The binder covered a largely helical surface on a DUF1652 domain-containing protein from an unclassified Pseudomonas. This surface combined a nonpolar patch between the target's helices with adjoining loops, and it was bordered by charged side chains. The binder was an 83-residue helical minibinder. All structures and outcomes described here were computed from models of the complex, and none was measured.

Target sequence: MLLSHADLRHIMETAFVPSLCKCTITADGLMSLELSHPRTQAEEFSLSGIPVAQLDTGRAIASLVLGIREEVRLRQVARPLRAMHQA

Starting binder sequence: SFKDKLIHELQYQQFKGLVADAKEYVAMSDEPQEVKDYFSEELDRVLEAVRAEGAEAGLKLMRKIAKKNPKIRAFVEELIGPN

This is the structural model for those sequences.
Amino acid sequence: MLLSHADLRHIMETAFVPSLCKCTITADGLMSLELSHPRTQAEEFSLSGIPVAQLDTGRAIASLVLGIREEVRLRQVARPLRAMHQA
Amino acid sequence: SFKDKLIHELQYQQFKGLVADAKEYVAMSDEPQEVKDYFSEELDRVLEAVRAEGAEAGLKLMRKIAKKNPKIRAFVEELIGPN
Repeated sequence: MLLSHADLRHIMETAFVPSLCKCTITADGLMSLELSHPRTQAEEFSLSGIPVAQLDTGRAIASLVLGIREEVRLRQVARPLRAMHQA
Repeated sequence: SFKDKLIHELQYQQFKGLVADAKEYVAMSDEPQEVKDYFSEELDRVLEAVRAEGAEAGLKLMRKIAKKNPKIRAFVEELIGPN
């Protein structure tokens, strides 16, 4: 399975909808991600230095996406979604 | 295509969580039970739309449902953004 850097960026940038995802990949094949809340634009997550060579299967990509989603949920433990607006 | 199929599955799983959160909000609200039941059923249609047509269809339908009630609209806009 072969994915271009453009294809990989597109997958990552659409996987977290409605969260805003900025994905960049260096010429050396290192990926960075920055997720922002769709209303407040507050940073929900960022990660850099991911070797895209490790993202060569759908399973690898899905595992990464799932891990990021779980990390975002854990960071939200102290601020429930409802309280974020009602405070 | 492989890319499109992967994107669709990732988005569907994301929306399962979003719809579950919205249904919980509705269930915990002060609205009459018939209003709660109505919106819960409407929110189930969001998942059907995502499965059939993808995330854009899901977002559009979710906003349409929310327009019918100001409190639900405010919560939905927190979840998915105003547009």

In the starting model, the binder's first helix supplied most of the interface. Its F2, L6, I7 and L10 lay against a target patch that included I11, A15, G58, I61, A62 and V65. Binder K3 formed a salt bridge with target D7, while binder Q11 and Q14 hydrogen-bonded to the target backbone. Further along, binder L18, L59 and I80 gathered around target P18, and binder E78 engaged target H37 and R39. Each round introduced substitutions into the running best, which was initially the starting design.

## Round 1

With E24M + Y25F + G58A, predicted affinity decreased. Binder E24, in the first helix, had only grazed target R82, and none of the three new side chains made a steady target contact. Elsewhere, binder K3 stopped packing against target H10. These small changes did not single out a cause, and the starting design was retained.

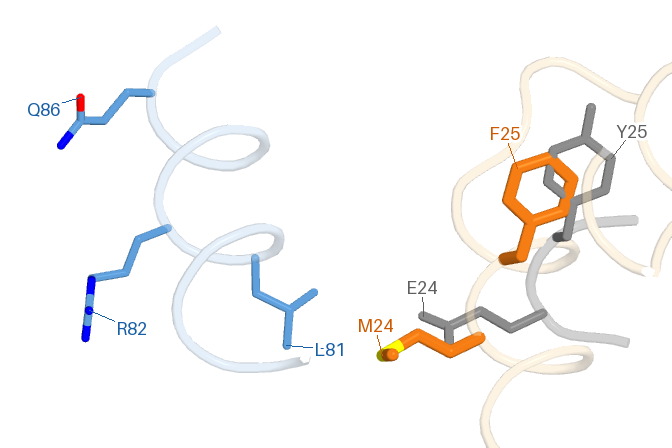
Binder Y25F and E24M with target L81, R82 and Q86, showing old side chains in gray, new ones in orange and target residues in blue. Each close-up shows one of several predicted models, with close polar atoms joined by dashes; the text follows the consensus of the predictions, so the two can differ.

## Round 2

E42M made the modelled interaction stronger. Neither glutamate nor methionine at this position in the second helix held a contact with the target. However, binder F15 began to pack against target V17 and P18, while binder K3 lost its packing on target H10 and binder Q14 lost its hydrogen bond to the target V17 backbone. The benefit was presumably indirect, perhaps a repositioning that brought the aromatic ring against the nonpolar loop. This variant became the running best.

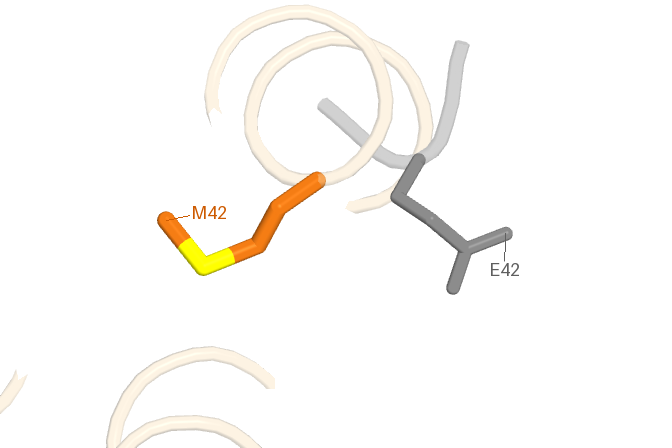
Binder E42M, with no target residue close enough to be drawn.

## Round 3

Q11L + F75Y + L79E was predicted to destabilize the complex greatly, and the binder could not be placed with confidence. Binder Q11 had hydrogen-bonded to the backbone of target T14, which a leucine side chain cannot do. In the fourth helix, L79E put a charge where leucine had brushed target P18 and P38, while F75 had no steady contact in the running best. The effects could not be separated, and the variant was dropped.

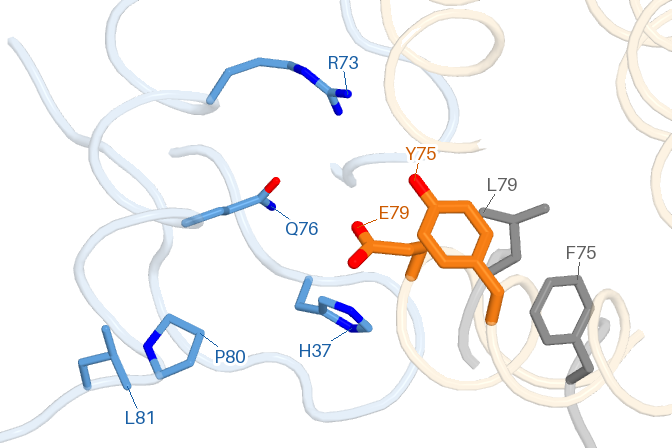
Binder L79E and F75Y with target H37, R73, Q76, P80 and L81.

## Round 4

G81K alone was computed to be highly unfavorable, leaving no reliable binding mode. Binder G81 sat in the terminal loop, just within reach of target P38 and R39. Lysine may have placed a positive charge too near that arginine, or the loop may have needed glycine's backbone freedom. The glycine stayed.

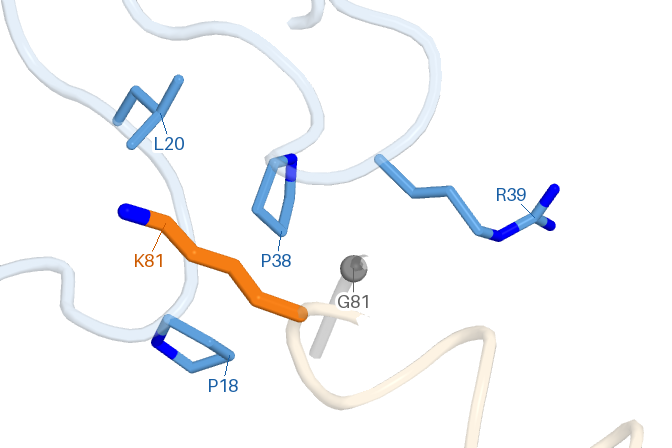
Binder G81K with target P18, L20, P38 and R39.

## Round 5

A55S caused a large decrease in predicted affinity. Both alanine and serine at this third-helix position packed against target V17, so no lost contact explained the result. A hydroxyl may have been costly to bury against the nonpolar valine, and serine also favors helices less than alanine does. The substitution was not kept.

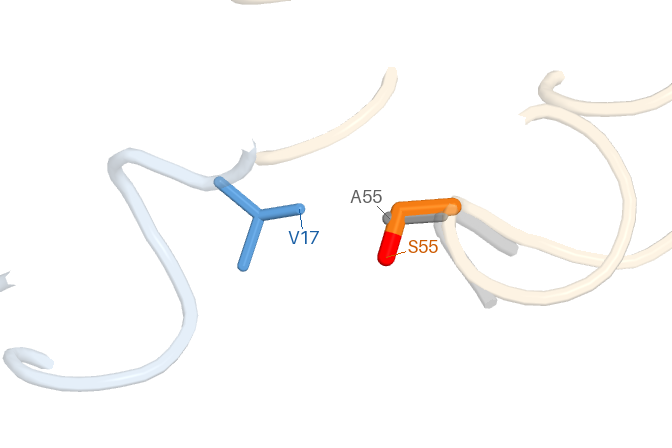
Binder A55S with target V17.

## Round 6

The modelled interaction became much weaker with Q11L + G17S + F75Y, and the binder's placement was uncertain. Binder G17 and F75 had no steady target contacts to lose, whereas Q11L again removed the side chain that hydrogen-bonded to target T14. Because Q11L and F75Y had also appeared together in round 3, neither could be blamed individually. The running best was unchanged.

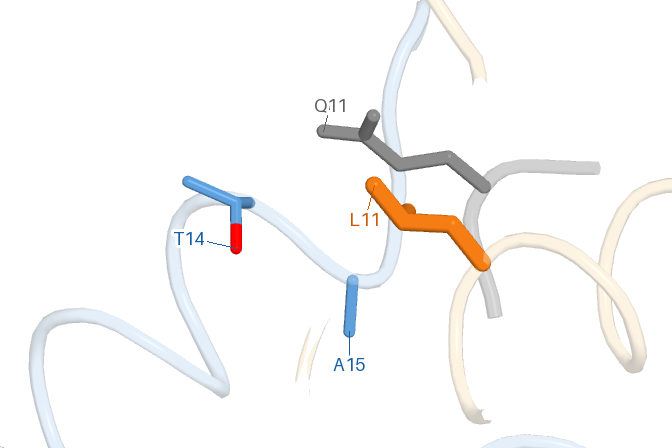
Binder Q11L with target T14 and A15.

## Round 7

I7L + F15V + I80P sharply decreased predicted affinity and gave no trustworthy arrangement of the complex. Binder I7 had packed against target I11, binder F15 against target V17 and P18, and binder I80 against target P18. Valine offers less reach than phenylalanine, proline tends to disrupt helices, and even leucine differs from isoleucine in shape. Any of these could have spoiled the fit, and none was retained.

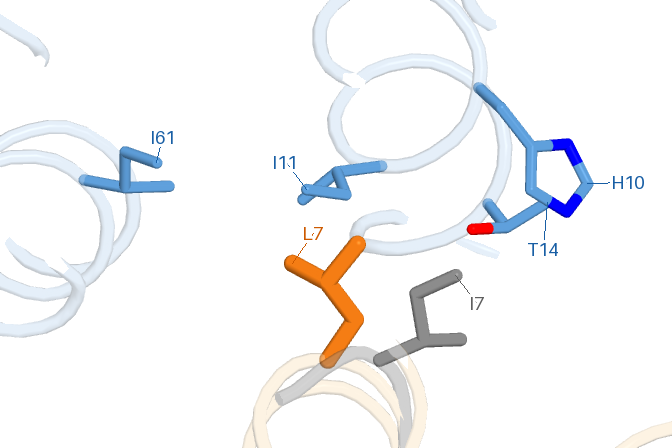
Binder I7L, overlaid on the earlier design's pose, with target H10, I11, T14 and I61.

## Round 8

L10H + L59Y + I80R was computed to be very unfavorable, with no dependable placement of the binder. Binder L10 had nestled against target A15, A62 and V65, with a backbone hydrogen bond to target R69. Binder L59 and I80 had covered target V17 and P18, respectively. Bringing larger, more polar side chains into all three nonpolar contacts probably disrupted packing. The variant was discarded.

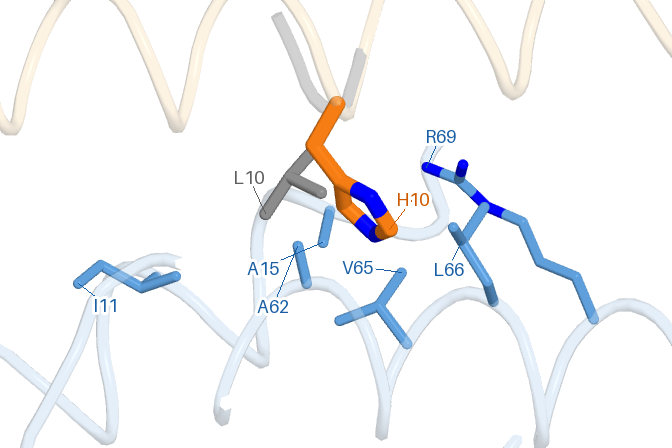
Binder L10H, superimposed on the earlier design's pose, with target I11, A15, A62, V65, L66 and R69.

## Round 9

F2Y + F15K + L18E was predicted to destabilize the complex severely, and the binding mode was unresolved. Binder F2 had rested against target M1, L3 and G58, and tyrosine added a hydroxyl there. The other substitutions put charges where binder F15 and L18 had covered the target's V17–P18 segment, which has no charged side chain to compensate. That mismatch was a plausible but untested explanation, and the set was rejected.

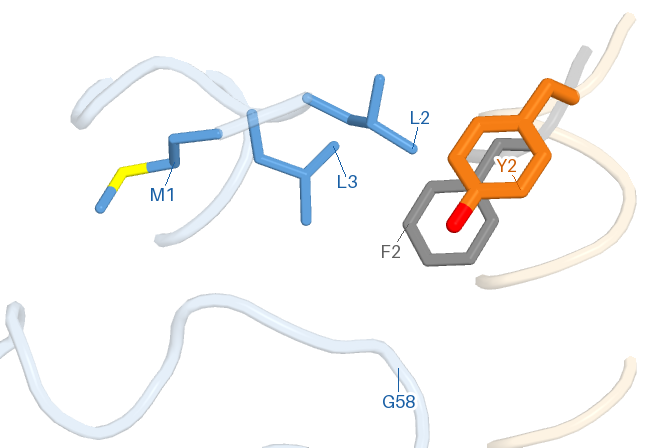
Binder F2Y with target M1, L2, L3 and G58.

## Round 10

Predicted affinity increased with A74K + F75Y + P82N. In the binder's fourth helix, Y75 packed against target M84, where F75 had lacked a steady partner, and position 74 stayed clear of the target. In the terminal loop, P82N gave up proline's packing against target R39. The new ring contact may have helped, although no substitution was isolated. The result also showed that Y75 could be accommodated, casting more suspicion on Q11L in rounds 3 and 6. All three substitutions were carried forward.

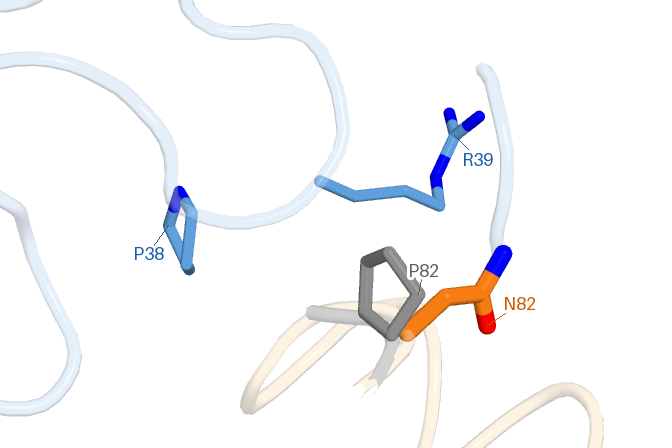
Binder P82N with target P38 and R39.

## Round 11

G58A, this time alone, made the modelled interaction weaker. This position in the binder's third helix had no steady target contact as either glycine or alanine, but binder E78 lost a hydrogen bond to target H37. The added methyl group may have shifted the binder's internal packing, which could also have contributed in round 1. Glycine was retained.

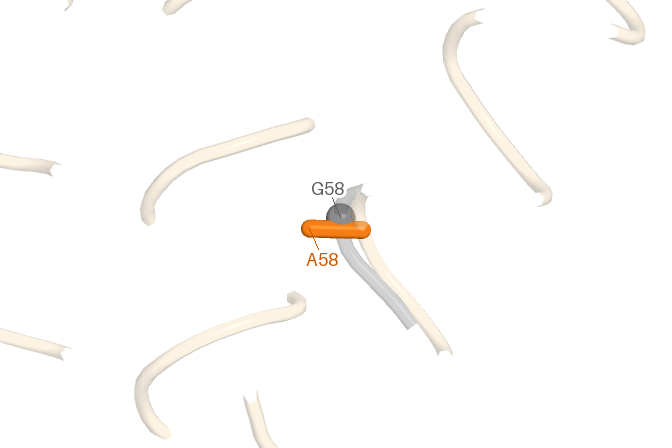
Binder G58A, with no target residue near enough to be shown.

## Round 12

Q14T + L59V + N69K was predicted to stabilize the complex. Binder Q14 had packed against target F16 and hydrogen-bonded to its backbone. T14 kept that packing, bonded to the backbone of target A15 instead, and also packed against target R69. Its short, branched side chain apparently suited the site by offering both a hydroxyl and a methyl group, though its contribution was not isolated. Binder V59 only skimmed target V17 and P18, where leucine had packed on V17, and binder loop position 69 remained without steady contact. This variant became the running best.

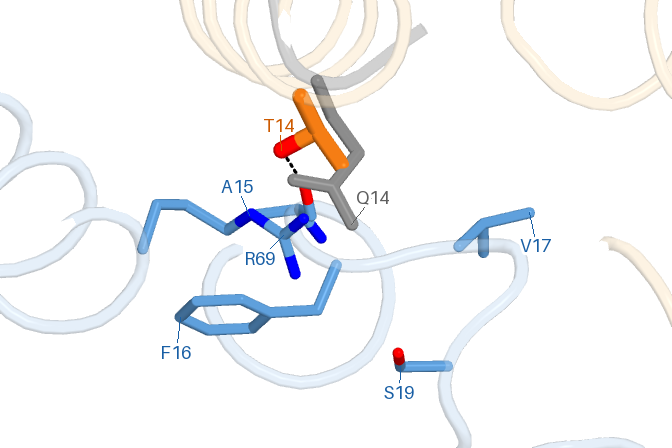
Binder Q14T with target A15, F16, V17, S19 and R69.

## Round 13

L10D + Q11M + D21Q produced a steep fall in predicted affinity, and the binder's position became unreliable. Aspartate brought a charge to the binder position that had packed against target A15, A62 and V65. Methionine could not reproduce the hydrogen bond from binder Q11 to target T14, and glutamine removed the charge behind binder D21's salt bridge with target R73. Each was a plausible liability, and none was kept.

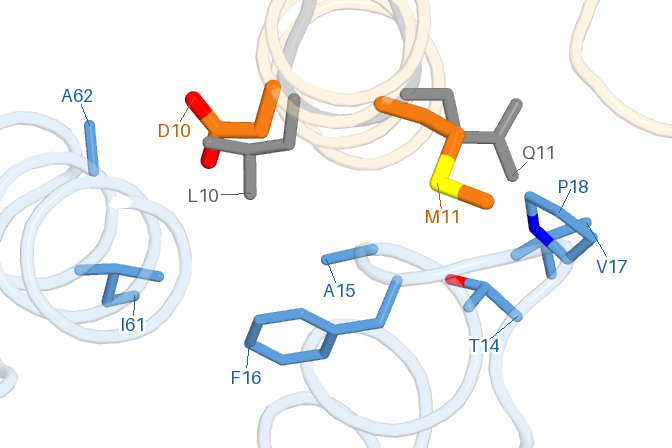
Binder L10D and Q11M, laid onto the earlier design's pose, with target T14, A15, F16, V17, P18, I61 and A62.

## Round 14

With F2I + G17N + I80L, the modelled interaction was far weaker and no convincing pose emerged. Binder F2 had packed against target G58, and binder I80 against target P18. Both replacements stayed nonpolar but changed shape. The backbone of binder G17 had hydrogen-bonded to target R73, a close approach that an asparagine side chain might have obstructed. The cause remained unresolved, and the running best stood.

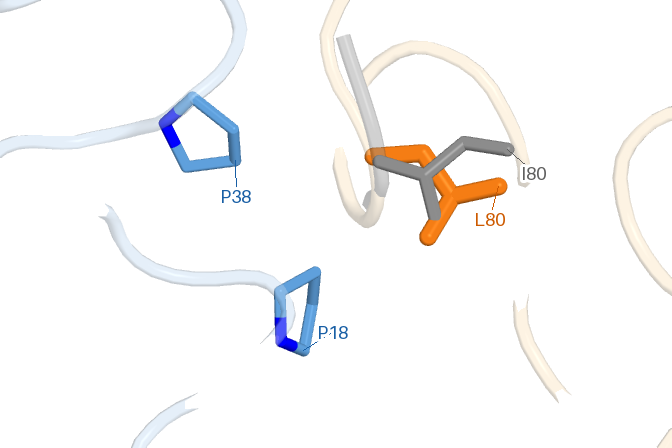
Binder I80L with target P18 and P38.

## Round 15

T14Q + P70K + L79K was computed to be strongly unfavorable, and the complex could not be modelled confidently. The reversion removed the threonine that had engaged target A15, F16 and R69, but glutamine had been accommodated in earlier designs and seemed unlikely to explain the whole loss. Both lysines entered the binder's fourth helix, where P70 had no steady contact and L79 had lightly touched target P18 and P38. The variant was set aside.

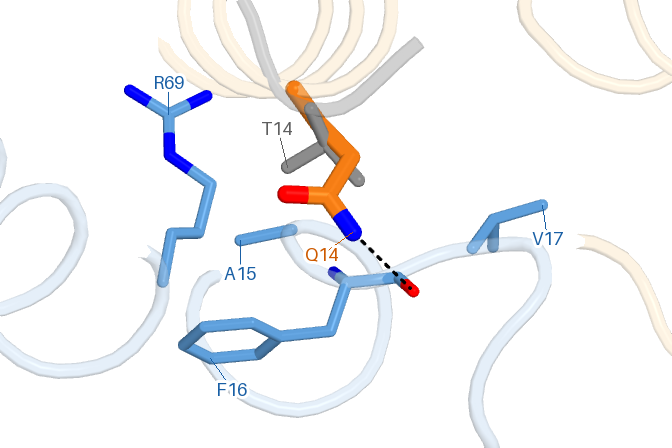
Binder T14Q with target A15, F16, V17 and R69.

## Round 16

A22I decreased predicted affinity. Binder A22, in the first helix, had no steady target contact, and isoleucine made only a glancing one with target L81. The contacts did not explain the decline, although a bulkier, branched side chain may have fitted the helix less well. Alanine remained.

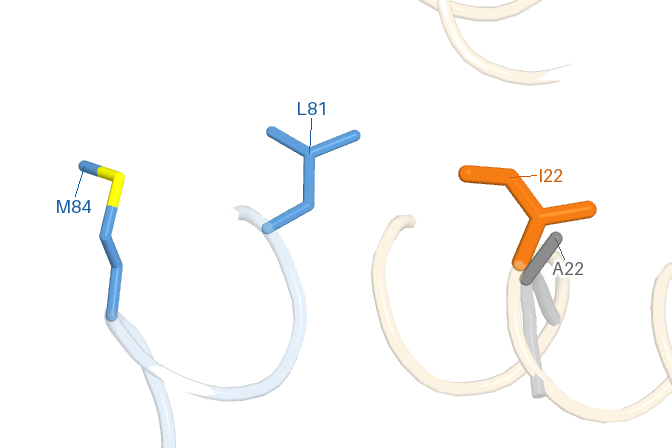
Binder A22I with target L81 and M84.

## Round 17

L18M + L79K + G81K was predicted to destabilize the complex substantially, leaving the binding mode in doubt. Methionine offered a more flexible replacement for binder L18, which had packed against target P18. The lysines replaced residues that had grazed target P18, P38 and R39, and they may have been repelled by that arginine. Given round 4, G81K alone might have accounted for the result. The set was not adopted.

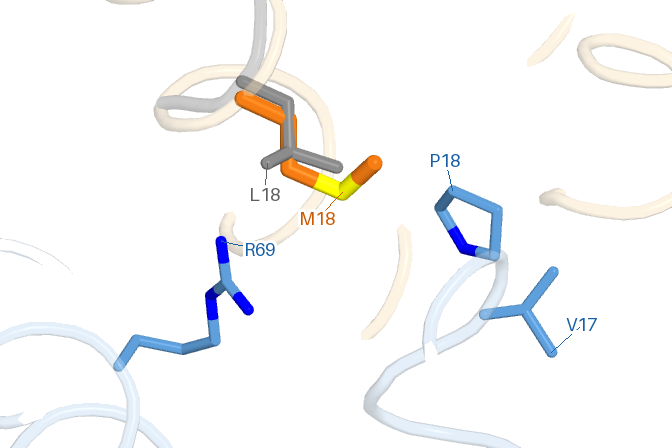
Binder L18M, overlaid on the earlier design's pose, with target V17, P18 and R69.

## Round 18

E78M + L79K + I80N made the modelled interaction much weaker, with no credible placement of the binder. Binder E78 had formed backbone and side-chain hydrogen bonds with target H37, a salt bridge with target R39, and packing with target M84. Methionine lacked the carboxylate for those side-chain polar interactions. The other substitutions put polar residues where binder L79 had grazed, and binder I80 had packed against, target P18. The losses may have compounded, and the variant was rejected.

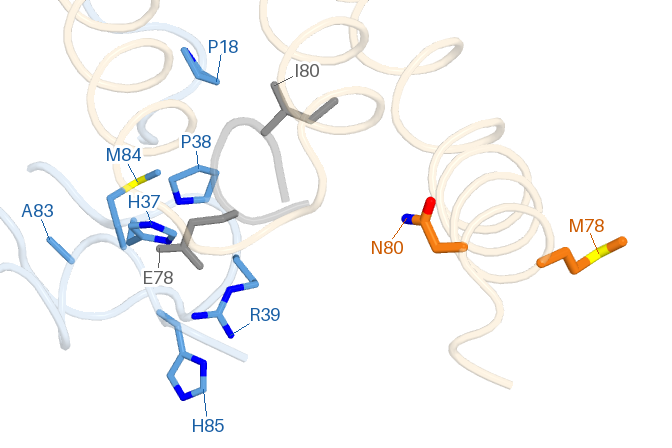
Binder E78M and I80N, superimposed on the earlier design's pose, with target P18, H37, P38, R39, A83, M84 and H85.

## The final design and the target's preferences

The overall best design came from round 12 and carried Q14T + E42M + L59V + N69K + A74K + F75Y + P82N. Its interface was modelled with confidence, and its predicted affinity was far higher than that of the starting design.

Final binder sequence: SFKDKLIHELQYQTFKGLVADAKEYVAMSDEPQEVKDYFSEMLDRVLEAVRAEGAEAGVKLMRKIAKKKPKIRKYVEELIGNN

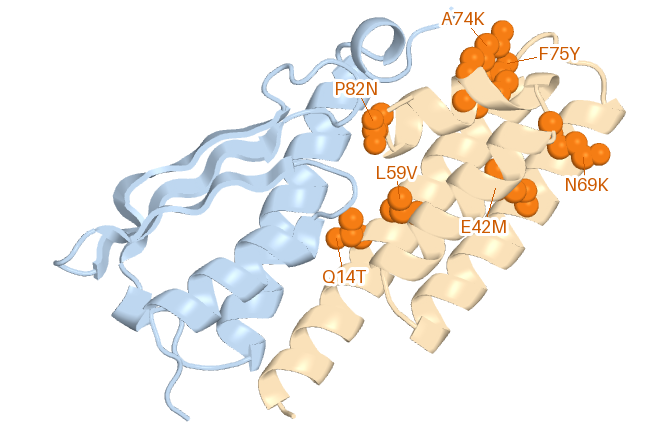
The whole final complex, with the target in pale blue, the binder in pale orange and the side chains that differ from the start as orange spheres.

The predictions favored nonpolar coverage of two target areas. Binder F2, L6, I7 and L10 covered the helical patch formed by target I11, A15, G58, I61, A62 and V65. Binder F15, L18, A55 and I80 enclosed target V17 and P18, with a small nonpolar side chain preferred at position 55.

Around these areas, the favored design matched polar groups to specific partners. Binder Q11 and T14 hydrogen-bonded to the backbone of target T14 and A15, respectively, and the backbone of binder G17 bonded to target R73. Binder K3 paired with target D7, while acidic binder D21 and E78 paired with target R73 and R39, with E78 also bonding to target H37. Binder Y25 packed against target M84 and bonded to the backbone of target H85.

The clearest changes to avoid, each computed to be unfavorable alone, were A55S, G81K, G58A and A22I. Less certainly, because the substitutions came in groups, the predictions disfavored charged or polar side chains at binder positions 10, 15, 18, 79 and 80, and the loss of polar groups at 11 and 78. Overall, they favored closely fitted nonpolar side chains over the target's hydrophobic areas, hydrogen-bond partners for its exposed backbone, and acidic residues facing its R39 and R73.